# Antibody Fv design against ribosomal protein uS8

The target is small ribosomal subunit protein uS8 from Pyrobaculum neutrophilum.

Target sequence: MVMLDLLSNALIQIKNAEAMGKRQVAIWPVNKLIYYTLRVLQRHGYVGEVEYIDDGRGGKYVVQLLGKINDIGPIKPRYPVKYREIVQWEQKFLPARQIGILVISTNQGVMSHVEAKEKKIGGVLLAYVY

Starting Fv, with heavy chain (HC) and light chain (LC) each numbered sequentially: VH: QVQLQQSGAEVKKPGSSVKVSCKASGGSFSDSDTSWVRQAPGQGLEWMGGILILYNQANYAQKFQGRVTITADESTSTAYMELSSLRSEDTAVYYCAQTEPYRFYLAYWGKGTLVTVSS VL: SYVLTQPPSASGTPGQRVAISCSGSNSDGIRYSIHWYQQLPGAAPKLLIYSYNRRPSGVPDRFSGSNSGTSASLAISRLQSEDEADYYCAALDYRTLAWVFGGGTKVTVL

Predicted structure:
């Protein structure tokens, strides 16, 4: 069964728009996972402002692109990750230590692997970006 | 239509603590972010901190780090702000403010809670 | 740190247009969405404009917003005595997850 994955679609839209040199990209449909993931990307300087537009059809985000993304993508399946395993996943998806981030859904929020390591918590892998 | 109902005014002595509540109705409490903003007499708005309610994840302005604790209780749709080690300059009106779900702006405001710190 | 700067006051006569500026720092190249809040005397702030120029339901169309570069402007056309209030611009600093408010502009209706 193929299920609609709104986060994966949003990340692909960001990837394609960044590769085309666009200054912004519209993301729809929106959901809470996309919202929290975009906040992680903003916090780490990978995207700029995010504007919500009420279009009467569930809304959309317009995301400012900064030209700071070399690659971005979903991690599928969404692997569970224990705190002490984060470094192994970092090595699988990121080009070098301390370059890029993994986006992790935890019981304390959606955050980067750097933030999760600081809090000594694990979660579920969602995405990579560098 | 979201309504934010705050606890009543308080008079406190220096060195004590105050805990202000903010009860939400008419909306999706867990899907919104709640912020606390204060306003000293004759002064502007000053952000103190906020909480991502879904994750119970709080963050604080540097000025208040170590003195403020922000929590939420999803079962009662209530957010709390506790400020400790009160000083006279903490006399202010304390507002809670809330985003719409998954939005990037504060849409709804409580009426404010006056906290007076006097010896 | 990110700072929003507003003039401390503005004034106009009934029927006139008043504009309030809000300047943000952008030394790091990040642009922040600017929102506007009205605070009537003795009242809580109220959302007036979000994301530079978007007007929530129930806000009269004589309130409008605009942006240019790192600056935003709130305009009040057809000024009325009930518009006498303090006006604040605000932005969410995405790096720190902190809200930043301008110092406020007191609008006086002469």
């Amino acid at each position: 069964m193929v299920m609609l994955d709104l986060l994966s679609n949003a990340l692909i839209q960001i990837k394609n728009a960044e590769a085309m040199g666009k200054r912004q990209v519209a993301i729809w449909p929106v959901n809470k996972l996309i919202y929290y993931t975009l906040r992680v990307l903003q916090r780490h300087g990978y995207v700029g402002e995010v504007e919500y537009i009420d279009d009467g059809r569930g809304g959309k985000y317009v995301v400012q692109l900064l030209g700071k993304i070399n690659d971005i993508g979903p991690i599928k399946p969404r692997y569970p990750v224990k705190y002490r395993e984060i470094v192994q996943w970092e090595q699988k998806f990121l080009p070098a230590r301390q370059i890029g981030i993994l986006v992790i859904s935890t019981n304390q929020g959606v955050m980067s692997h750097v933030e999760a390591k600081e809090k000594k918590i694990g979660g579920v892998l969602l995405a990579y970006v560098y | 239509q979201v309504q934010l109902q705050q606890s009543g005014a308080e008079v406190k002595k220096p060195g004590s603590s105050v805990k202000v509540s903010c009860k939400a109705s008419g909306g999706s409490f867990s899907d919104s972010d709640t912020s606390w903003v204060r306003q000293a007499p004759g002064q502007g708005l000053e952000w103190m901190g906020g909480i991502l309610i879904l994750y119970n994840q709080a963050n604080y302005a540097q000025k208040f780090q170590g003195r403020v604790t922000i929590t939420a209780d999803e079962s009662t749709s209530t957010a709390y702000m506790e400020l400790s080690s009160l000083r006279s300059e903490d006399t202010a009106v304390y507002y809670c403010a809330q985003t719409e779900p998954y939005r990037f702006y504060l849409a709804y405001w409580g009426k404010g809670t006056l906290v007076t710190v006097s010896s | 740190s990110y700072v929003l700067t507003q003039p401390p006051s503005a004034s106009g006569t009934p029927g006139q247009r008043v504009a309030i500026s809000c300047s943000g720092s952008n030394s790091d190249g990040i642009r922040y969405s600017i929102h506007w809040y009205q605070q009537l005397p003795g009242a809580a702030p109220k959302l007036l404009i979000y994301s530079y120029n978007r007007r929530p339901s129930g806000v009269p169309d004589r309130f409008s917003g605009s942006n240019s570069g790192t600056s935003a402007s709130l305009a009040i056309s057809r000024l009325q005595s009930e518009d006498e209030a303090d006006y604040y611009c605000a932005a969410l600093d995405y790096r720190t997850l902190a809200w930043v408010f301008g110092g406020g502009t007191k609008v006086t209706v002469l």

All structures, contacts and binding effects described here are computed predictions, not measurements.

## LC tyrosine 94 to phenylalanine and LC arginine 95 to tyrosine

The predicted effect of this pair on affinity is strongly detrimental. In the starting design, LC Tyr94 in CDR-L3 lies against target Gln42, Gly48 and Glu49, while LC Arg95 grazes target Arg43. The variant cannot be placed reliably on the target, so there are no new contacts to explain the loss. The starting design remains the parent sequence.

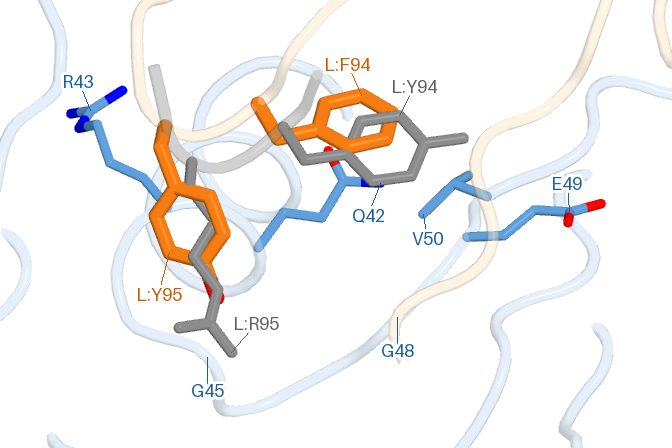
LC tyrosine 94 to phenylalanine and arginine 95 to tyrosine near target Gln42, Arg43, Gly48 and Glu49, with old side chains gray, new ones orange and target residues blue. Here and below, any dashes link polar atoms that lie close in one sampled model; the discussion ignores those that don't recur across predictions.

## HC leucine 52 to isoleucine and LC threonine 96 to asparagine

With these two mutations, predicted binding goes up. HC Leu52 in CDR-H2 brushes target Tyr36 and Arg39, and the isoleucine, equally hydrophobic but branched nearer the backbone, brushes only Arg39. LC position 96 in CDR-L3 makes no consistent target contact with either residue. The contacts do not explain the gain. Both mutations enter the parent sequence.

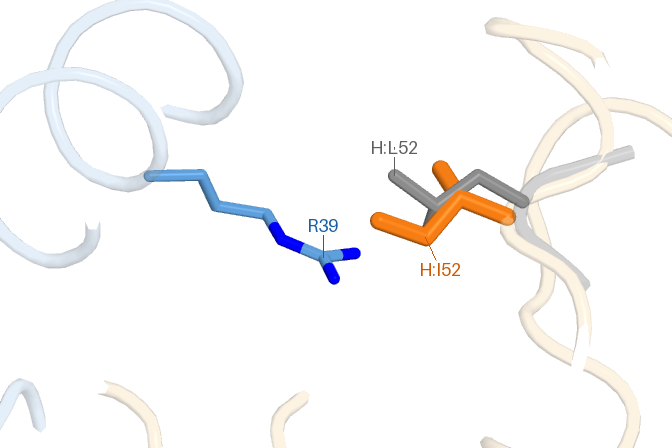
HC leucine 52 to isoleucine beside target Arg39, with the old binder laid onto the new pose.

## HC aspartate 33 to glutamate and LC serine 51 to glutamate

Following these mutations, the modelled complex is more stable. In CDR-H1, HC Glu33 keeps the aspartate's salt bridge to target Arg39 and adds a hydrogen bond to target Tyr35, perhaps through its longer reach. In CDR-L2, LC Ser51 rests against target Glu51. The new LC Glu51 does too, and also contacts target Tyr52 and hydrogen bonds to its backbone.

The new bonds may outweigh the closeness of the two negative charges and the loss of two contacts, HC Tyr55 with target Val110 and LC Ser33 with target Glu49. Neither mutation can be credited alone, and both are carried forward.

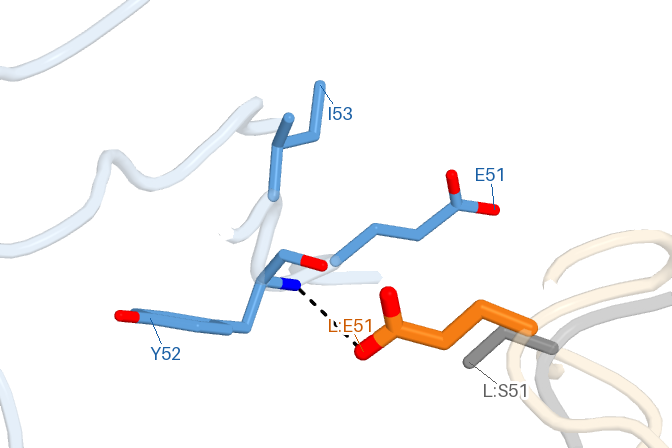
LC serine 51 to glutamate beside target Glu51, Tyr52 and Ile53.

## HC glutamate 33 to tryptophan and LC tyrosine 94 to serine

The prediction for this pair is a large impairment of binding. Tryptophan cannot replace the salt bridge from HC Glu33 to target Arg39, and serine is too small to cover target Gln42, Gly48 and Glu49 as LC Tyr94 does. Either loss could matter, but the variant has no dependable pose to examine. The parent sequence is kept.

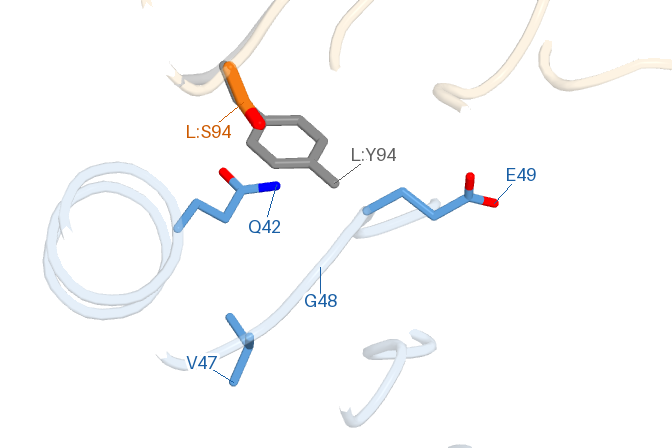
LC tyrosine 94 to serine near target Gln42, Gly48 and Glu49, with the variant laid onto the parent's pose.

## LC tyrosine 32 to lysine

The binder bearing LC Lys32 is predicted to underperform the parent sequence. This CDR-L1 position only skims target Glu49 with either residue, and the added positive charge forms no salt bridge. Meanwhile, LC Tyr52 loses its hydrogen bond to that glutamate, suggesting that the ring at position 32 helps to position its neighbours. The mutation is dropped.

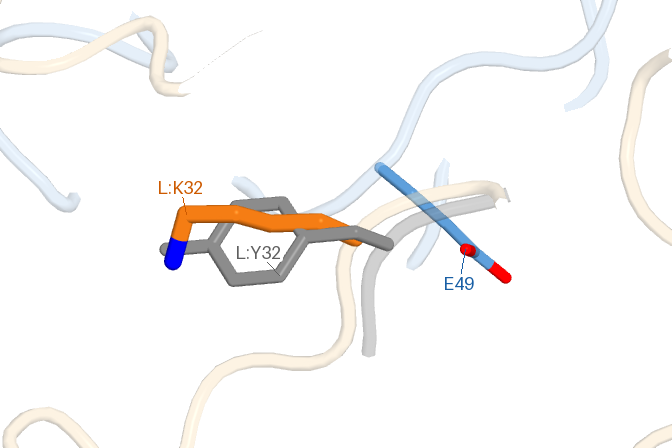
LC tyrosine 32 to lysine beside target Glu49.

## HC arginine 103 to methionine

The computed effect of this CDR-H3 mutation on affinity is detrimental. HC Arg103 makes a backbone hydrogen bond to target Tyr35, and both leans on and hydrogen bonds to target Tyr52. Methionine keeps the backbone bond and the packing but loses the bond to Tyr52. That is the visible difference, though it need not be the cause. Arginine stays.

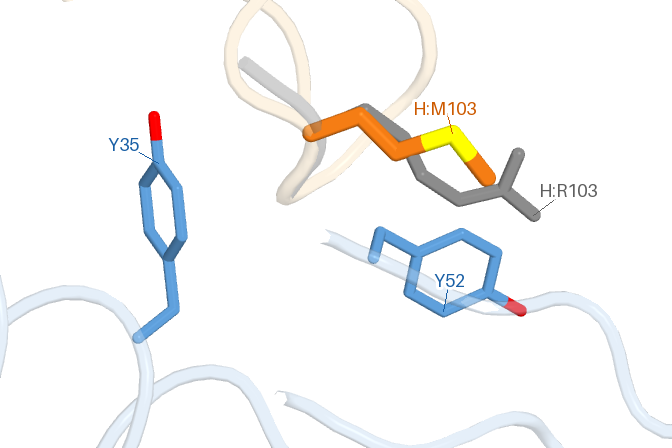
HC arginine 103 to methionine with target Tyr35 and Tyr52.

## LC leucine 97 to aspartate

If you put aspartate at this CDR-L3 position, predicted binding goes up. LC Leu97 simply rests against target Arg43, whereas the aspartate forms salt bridges to both Arg39 and Arg43. These arginines sit one turn apart on a target helix, and matching their charge is the likely source of the gain.

Elsewhere, HC Gln57 gains contact with target Gln108 and LC Arg95 with target Gly45, while HC Leu54 leaves target Tyr36. LC Asp97 joins the parent sequence.

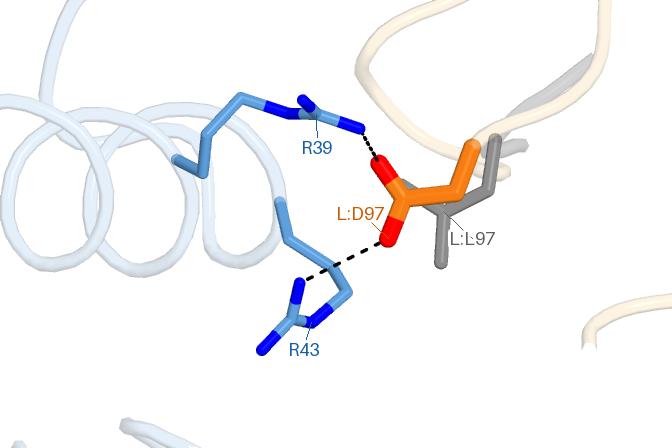
LC leucine 97 to aspartate with target Arg39 and Arg43.

## HC glutamine 57 to tyrosine and LC leucine 92 to alanine

With this pair in place, the predicted complex is less stable. HC Gln57 in CDR-H2 sits against target Gln108, but the bulkier tyrosine only grazes Gln108 and Lys119. In CDR-L3, shortening LC Leu92 removes a faint contact with target Arg39. Looser packing at either site could be responsible, and neither mutation is kept.

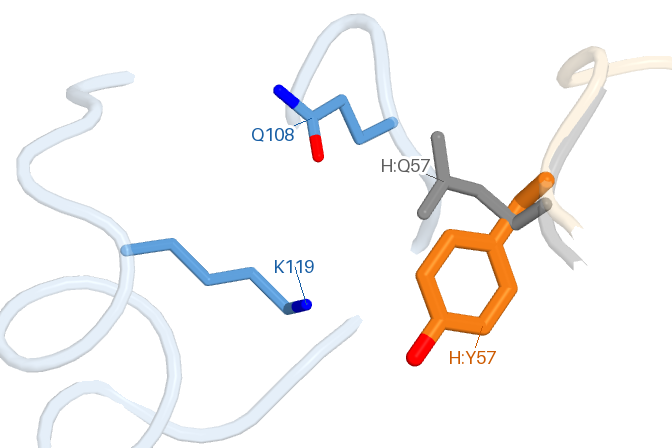
HC glutamine 57 to tyrosine near target Gln108 and Lys119.

## HC tyrosine 102 to aspartate and HC arginine 103 to glycine

These CDR-H3 mutations are expected to impair binding severely. HC Tyr102 packs against target Lys32, Tyr35 and Tyr36 and makes a backbone hydrogen bond to Tyr61, while HC Arg103 engages target Tyr35 and Tyr52. No trustworthy pose emerges for the variant. Placing a charge among aromatic rings and making the loop more flexible are both plausible causes. The parent sequence is unchanged.

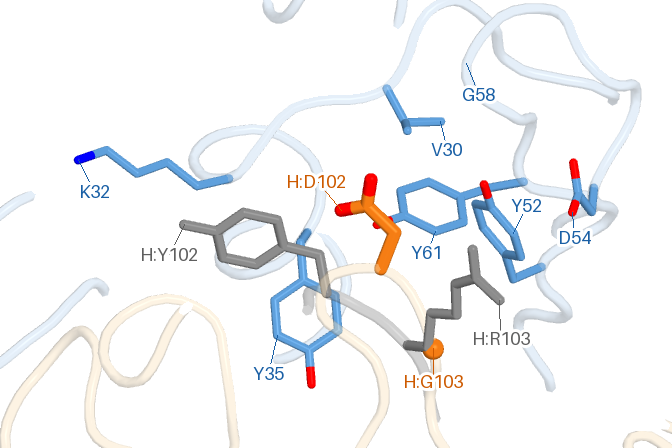
HC tyrosine 102 to aspartate and arginine 103 to glycine near target Lys32, Tyr35, Tyr52 and Tyr61, with the variant laid onto the parent's pose.

## HC tyrosine 55 to leucine and LC tyrosine 52 to lysine

The binder with both mutations falls short of the parent sequence in predicted binding. HC Tyr55 in CDR-H2 spans target Tyr36, Gln108 and Gly109, and leucine misses Gln108. In CDR-L2, lysine trades the hydrogen bond from LC Tyr52 to target Glu49 for salt bridges to target Glu49 and Glu51.

HC Leu54 regains target Tyr36 and LC Ser33 gains a backbone bond with Glu49, but HC Gln57 leaves Gln108 and HC Arg103 loses its backbone bond to target Tyr35. The new salt bridges apparently do not offset the losses, and the pair is discarded.

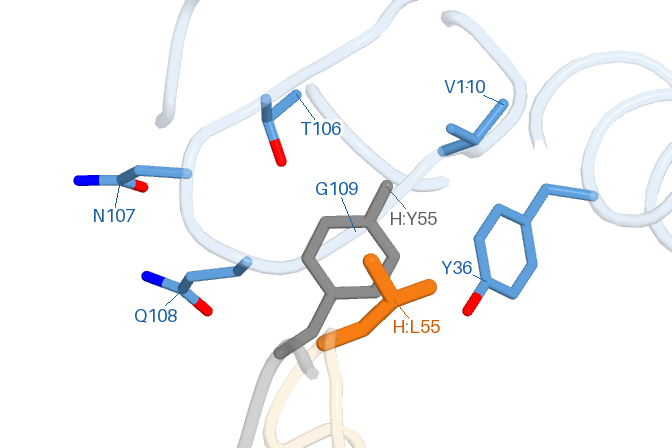
HC tyrosine 55 to leucine with target Tyr36, Gln108 and Gly109.

## HC tyrosine 102 to isoleucine

No real effect on affinity is expected from this mutation. Isoleucine retains the packing against target Lys32 and Tyr35 and the backbone bond to Tyr61, and contacts target Tyr52 in place of Tyr36. Salt bridges also appear from HC Asp31 to target Lys32 and from HC Arg103 to target Asp54. A nonaromatic hydrophobic residue seems sufficient here, but with no clear gain the tyrosine stays.

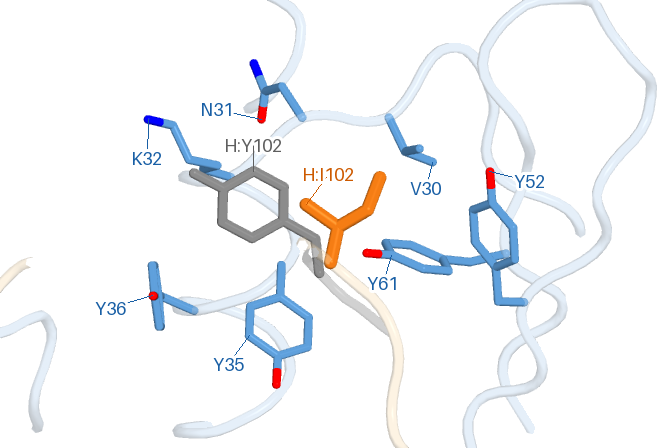
HC tyrosine 102 to isoleucine among target Lys32, Tyr35, Tyr36, Tyr52 and Tyr61.

## LC tyrosine 94 to phenylalanine

If you make this mutation alone, predicted binding stays about the same. Phenylalanine covers target Gln42, Gly48 and Glu49 just as tyrosine does, so the hydroxyl appears dispensable. This points to LC arginine 95 to tyrosine as the likelier cause of the loss in the first step, although the parent sequence has since changed. LC Tyr94 is retained.

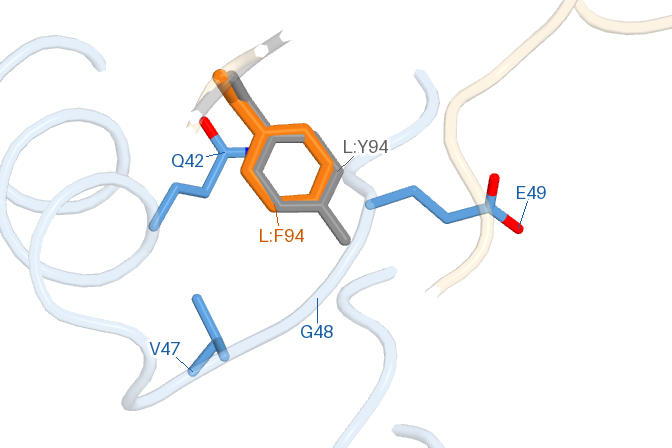
LC tyrosine 94 to phenylalanine against target Gln42, Gly48 and Glu49.

## LC glutamate 51 to arginine and LC arginine 95 to lysine

After these mutations, the modelled complex is much less stable. LC Arg51 forms salt bridges to target Glu49 and Glu51 but gives up the glutamate's bond to the target Tyr52 backbone. LC Arg95 hydrogen bonds to the target Arg43 backbone and packs against Arg43 and Gly45, whereas lysine only brushes Gln42 and Arg43.

Contacts shift at target Glu49, which gains a backbone bond with LC Ser33 but loses the LC Arg31 salt bridge and the LC Tyr52 packing. HC Gln57 also leaves target Gln108. The lost bonds to the target backbone may matter more than the improved charge match. Neither mutation is adopted.

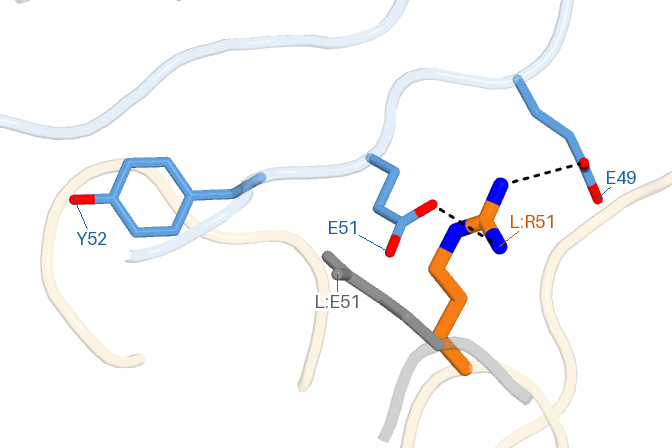
LC glutamate 51 to arginine with target Glu49, Glu51 and Tyr52.

## HC arginine 103 to phenylalanine and LC arginine 31 to tyrosine

A large impairment of binding is predicted for this pair. HC Phe103 still lies against target Tyr52 but loses the hydrogen bonds to Tyr35 and Tyr52. In CDR-L1, LC Arg31 has a salt bridge to target Glu49 and a hydrogen bond to Gln64, while tyrosine only rests on Gln64.

LC Tyr52 also loses Glu49, although LC Ser33 and Tyr94 gain contacts there, and HC Gln57 loses target Gln108. The rings may disrupt polar contacts on both chains, but their effects cannot be separated. Both arginines stay.

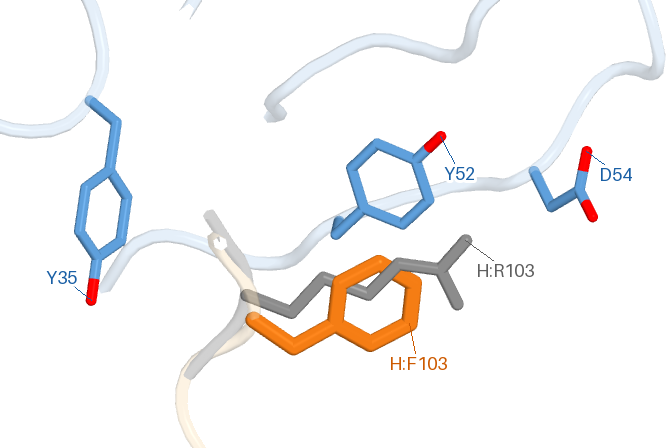
HC arginine 103 to phenylalanine near target Tyr35, Tyr52 and Asp54.

## LC tyrosine 94 to leucine and LC arginine 95 to leucine

The double leucine variant is predicted to perform far below the parent sequence. LC Leu94 contacts target Arg39 and Gln42 but no longer covers Gly48 and Glu49. LC Leu95 just grazes target Arg43, with no bond to its backbone.

Farther away, LC Glu51 loses its bond to the target Tyr52 backbone, and HC Tyr102 moves from target Tyr36 toward Val30 and Asn31. This suggests that weakening CDR-L3 lets the whole Fv shift. The pair is dropped.

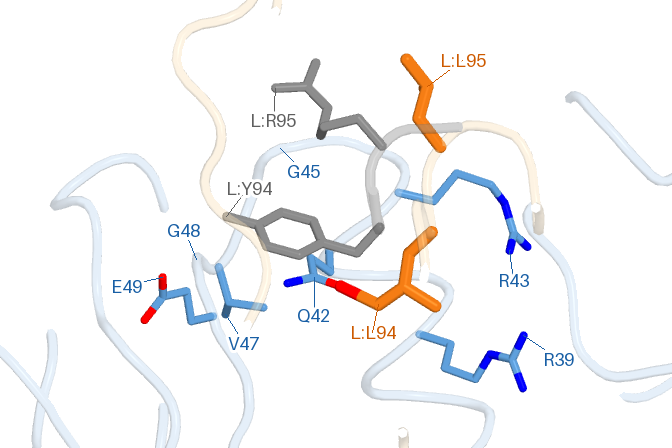
LC tyrosine 94 to leucine and arginine 95 to leucine near target Arg39, Gln42, Arg43, Gly48 and Glu49.

## LC arginine 31 to serine

The expected effect of this mutation on affinity is negligible. Serine still touches target Glu49, but the salt bridge to it and the hydrogen bond to target Gln64 are gone. Those bonds therefore seem to contribute little, and their loss alone is unlikely to explain the result with tyrosine at this position. The parent sequence keeps arginine.

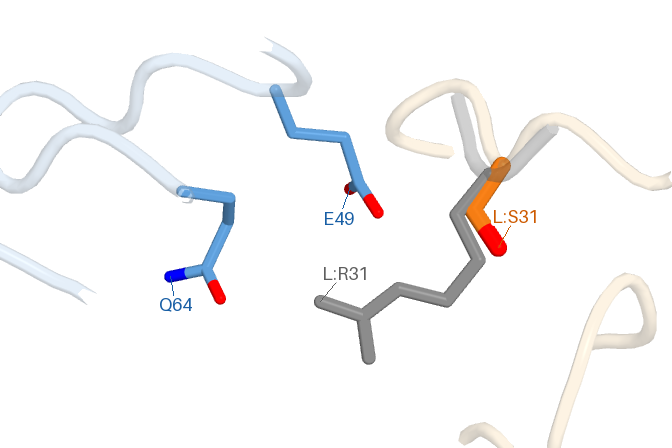
LC arginine 31 to serine with target Glu49 and Gln64.

## HC arginine 103 to serine and LC tyrosine 52 to histidine

With these two mutations, predicted binding holds roughly steady. HC Ser103 keeps the backbone bond to target Tyr35 but loses all contact with target Tyr52. LC His52 preserves the hydrogen bond to target Glu49 without the packing, and LC Ser33 gains a backbone bond there.

Unless the LC change compensates, the bond from HC Arg103 to target Tyr52 is dispensable, which leaves the methionine result unexplained by contacts. The pair is not carried forward.

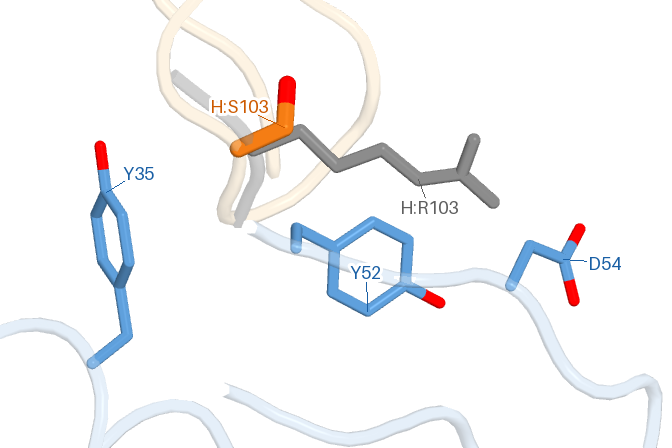
HC arginine 103 to serine near target Tyr35, Tyr52 and Asp54.

## The final design

The best design carries HC Glu33 and Ile52 with LC Glu51, Asn96 and Asp97. Its modelled interface is confident, and it is predicted to bind far better than the starting Fv.

Final sequence: VH: QVQLQQSGAEVKKPGSSVKVSCKASGGSFSDSETSWVRQAPGQGLEWMGGIIILYNQANYAQKFQGRVTITADESTSTAYMELSSLRSEDTAVYYCAQTEPYRFYLAYWGKGTLVTVSS VL: SYVLTQPPSASGTPGQRVAISCSGSNSDGIRYSIHWYQQLPGAAPKLLIYEYNRRPSGVPDRFSGSNSGTSASLAISRLQSEDEADYYCAALDYRNDAWVFGGGTKVTVL

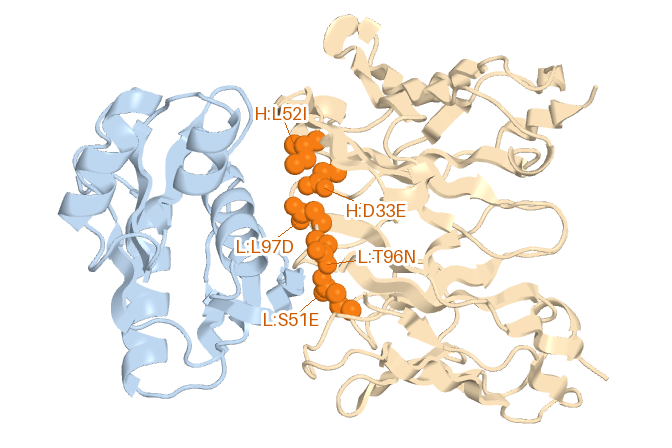
The final complex, with the target pale blue, the binder pale orange and side chains that differ from the start as orange spheres.

## What uS8 wants from a binder

The predictions favor acidic residues facing the target's helical arginines: HC Glu33 at Arg39, and LC Asp97 at both Arg39 and Arg43. The aspartate is the only gain traced to a single mutation.

Around target Tyr35 and Tyr36, they favor hydrophobic packing. Tyrosine or isoleucine serves at HC 102, alongside HC Tyr55 and the unvaried HC Phe104. At HC 103, arginine or perhaps serine is preferred to methionine or phenylalanine.

In CDR-L3, they favor an aromatic ring at LC 94 over target Gly48, and arginine at LC 95 to reach the Arg43 backbone. Every variant replacing that arginine is predicted to be far worse, though each carries a second mutation.

Along the target's acidic strand, they favor hydrogen bonds, from LC Glu51 to the Tyr52 backbone and from tyrosine or histidine at LC 52 to Glu49. Adding positive charge here is best avoided on this evidence: variants with it at LC 32, 51 or 52 all lose predicted binding, even when new salt bridges form.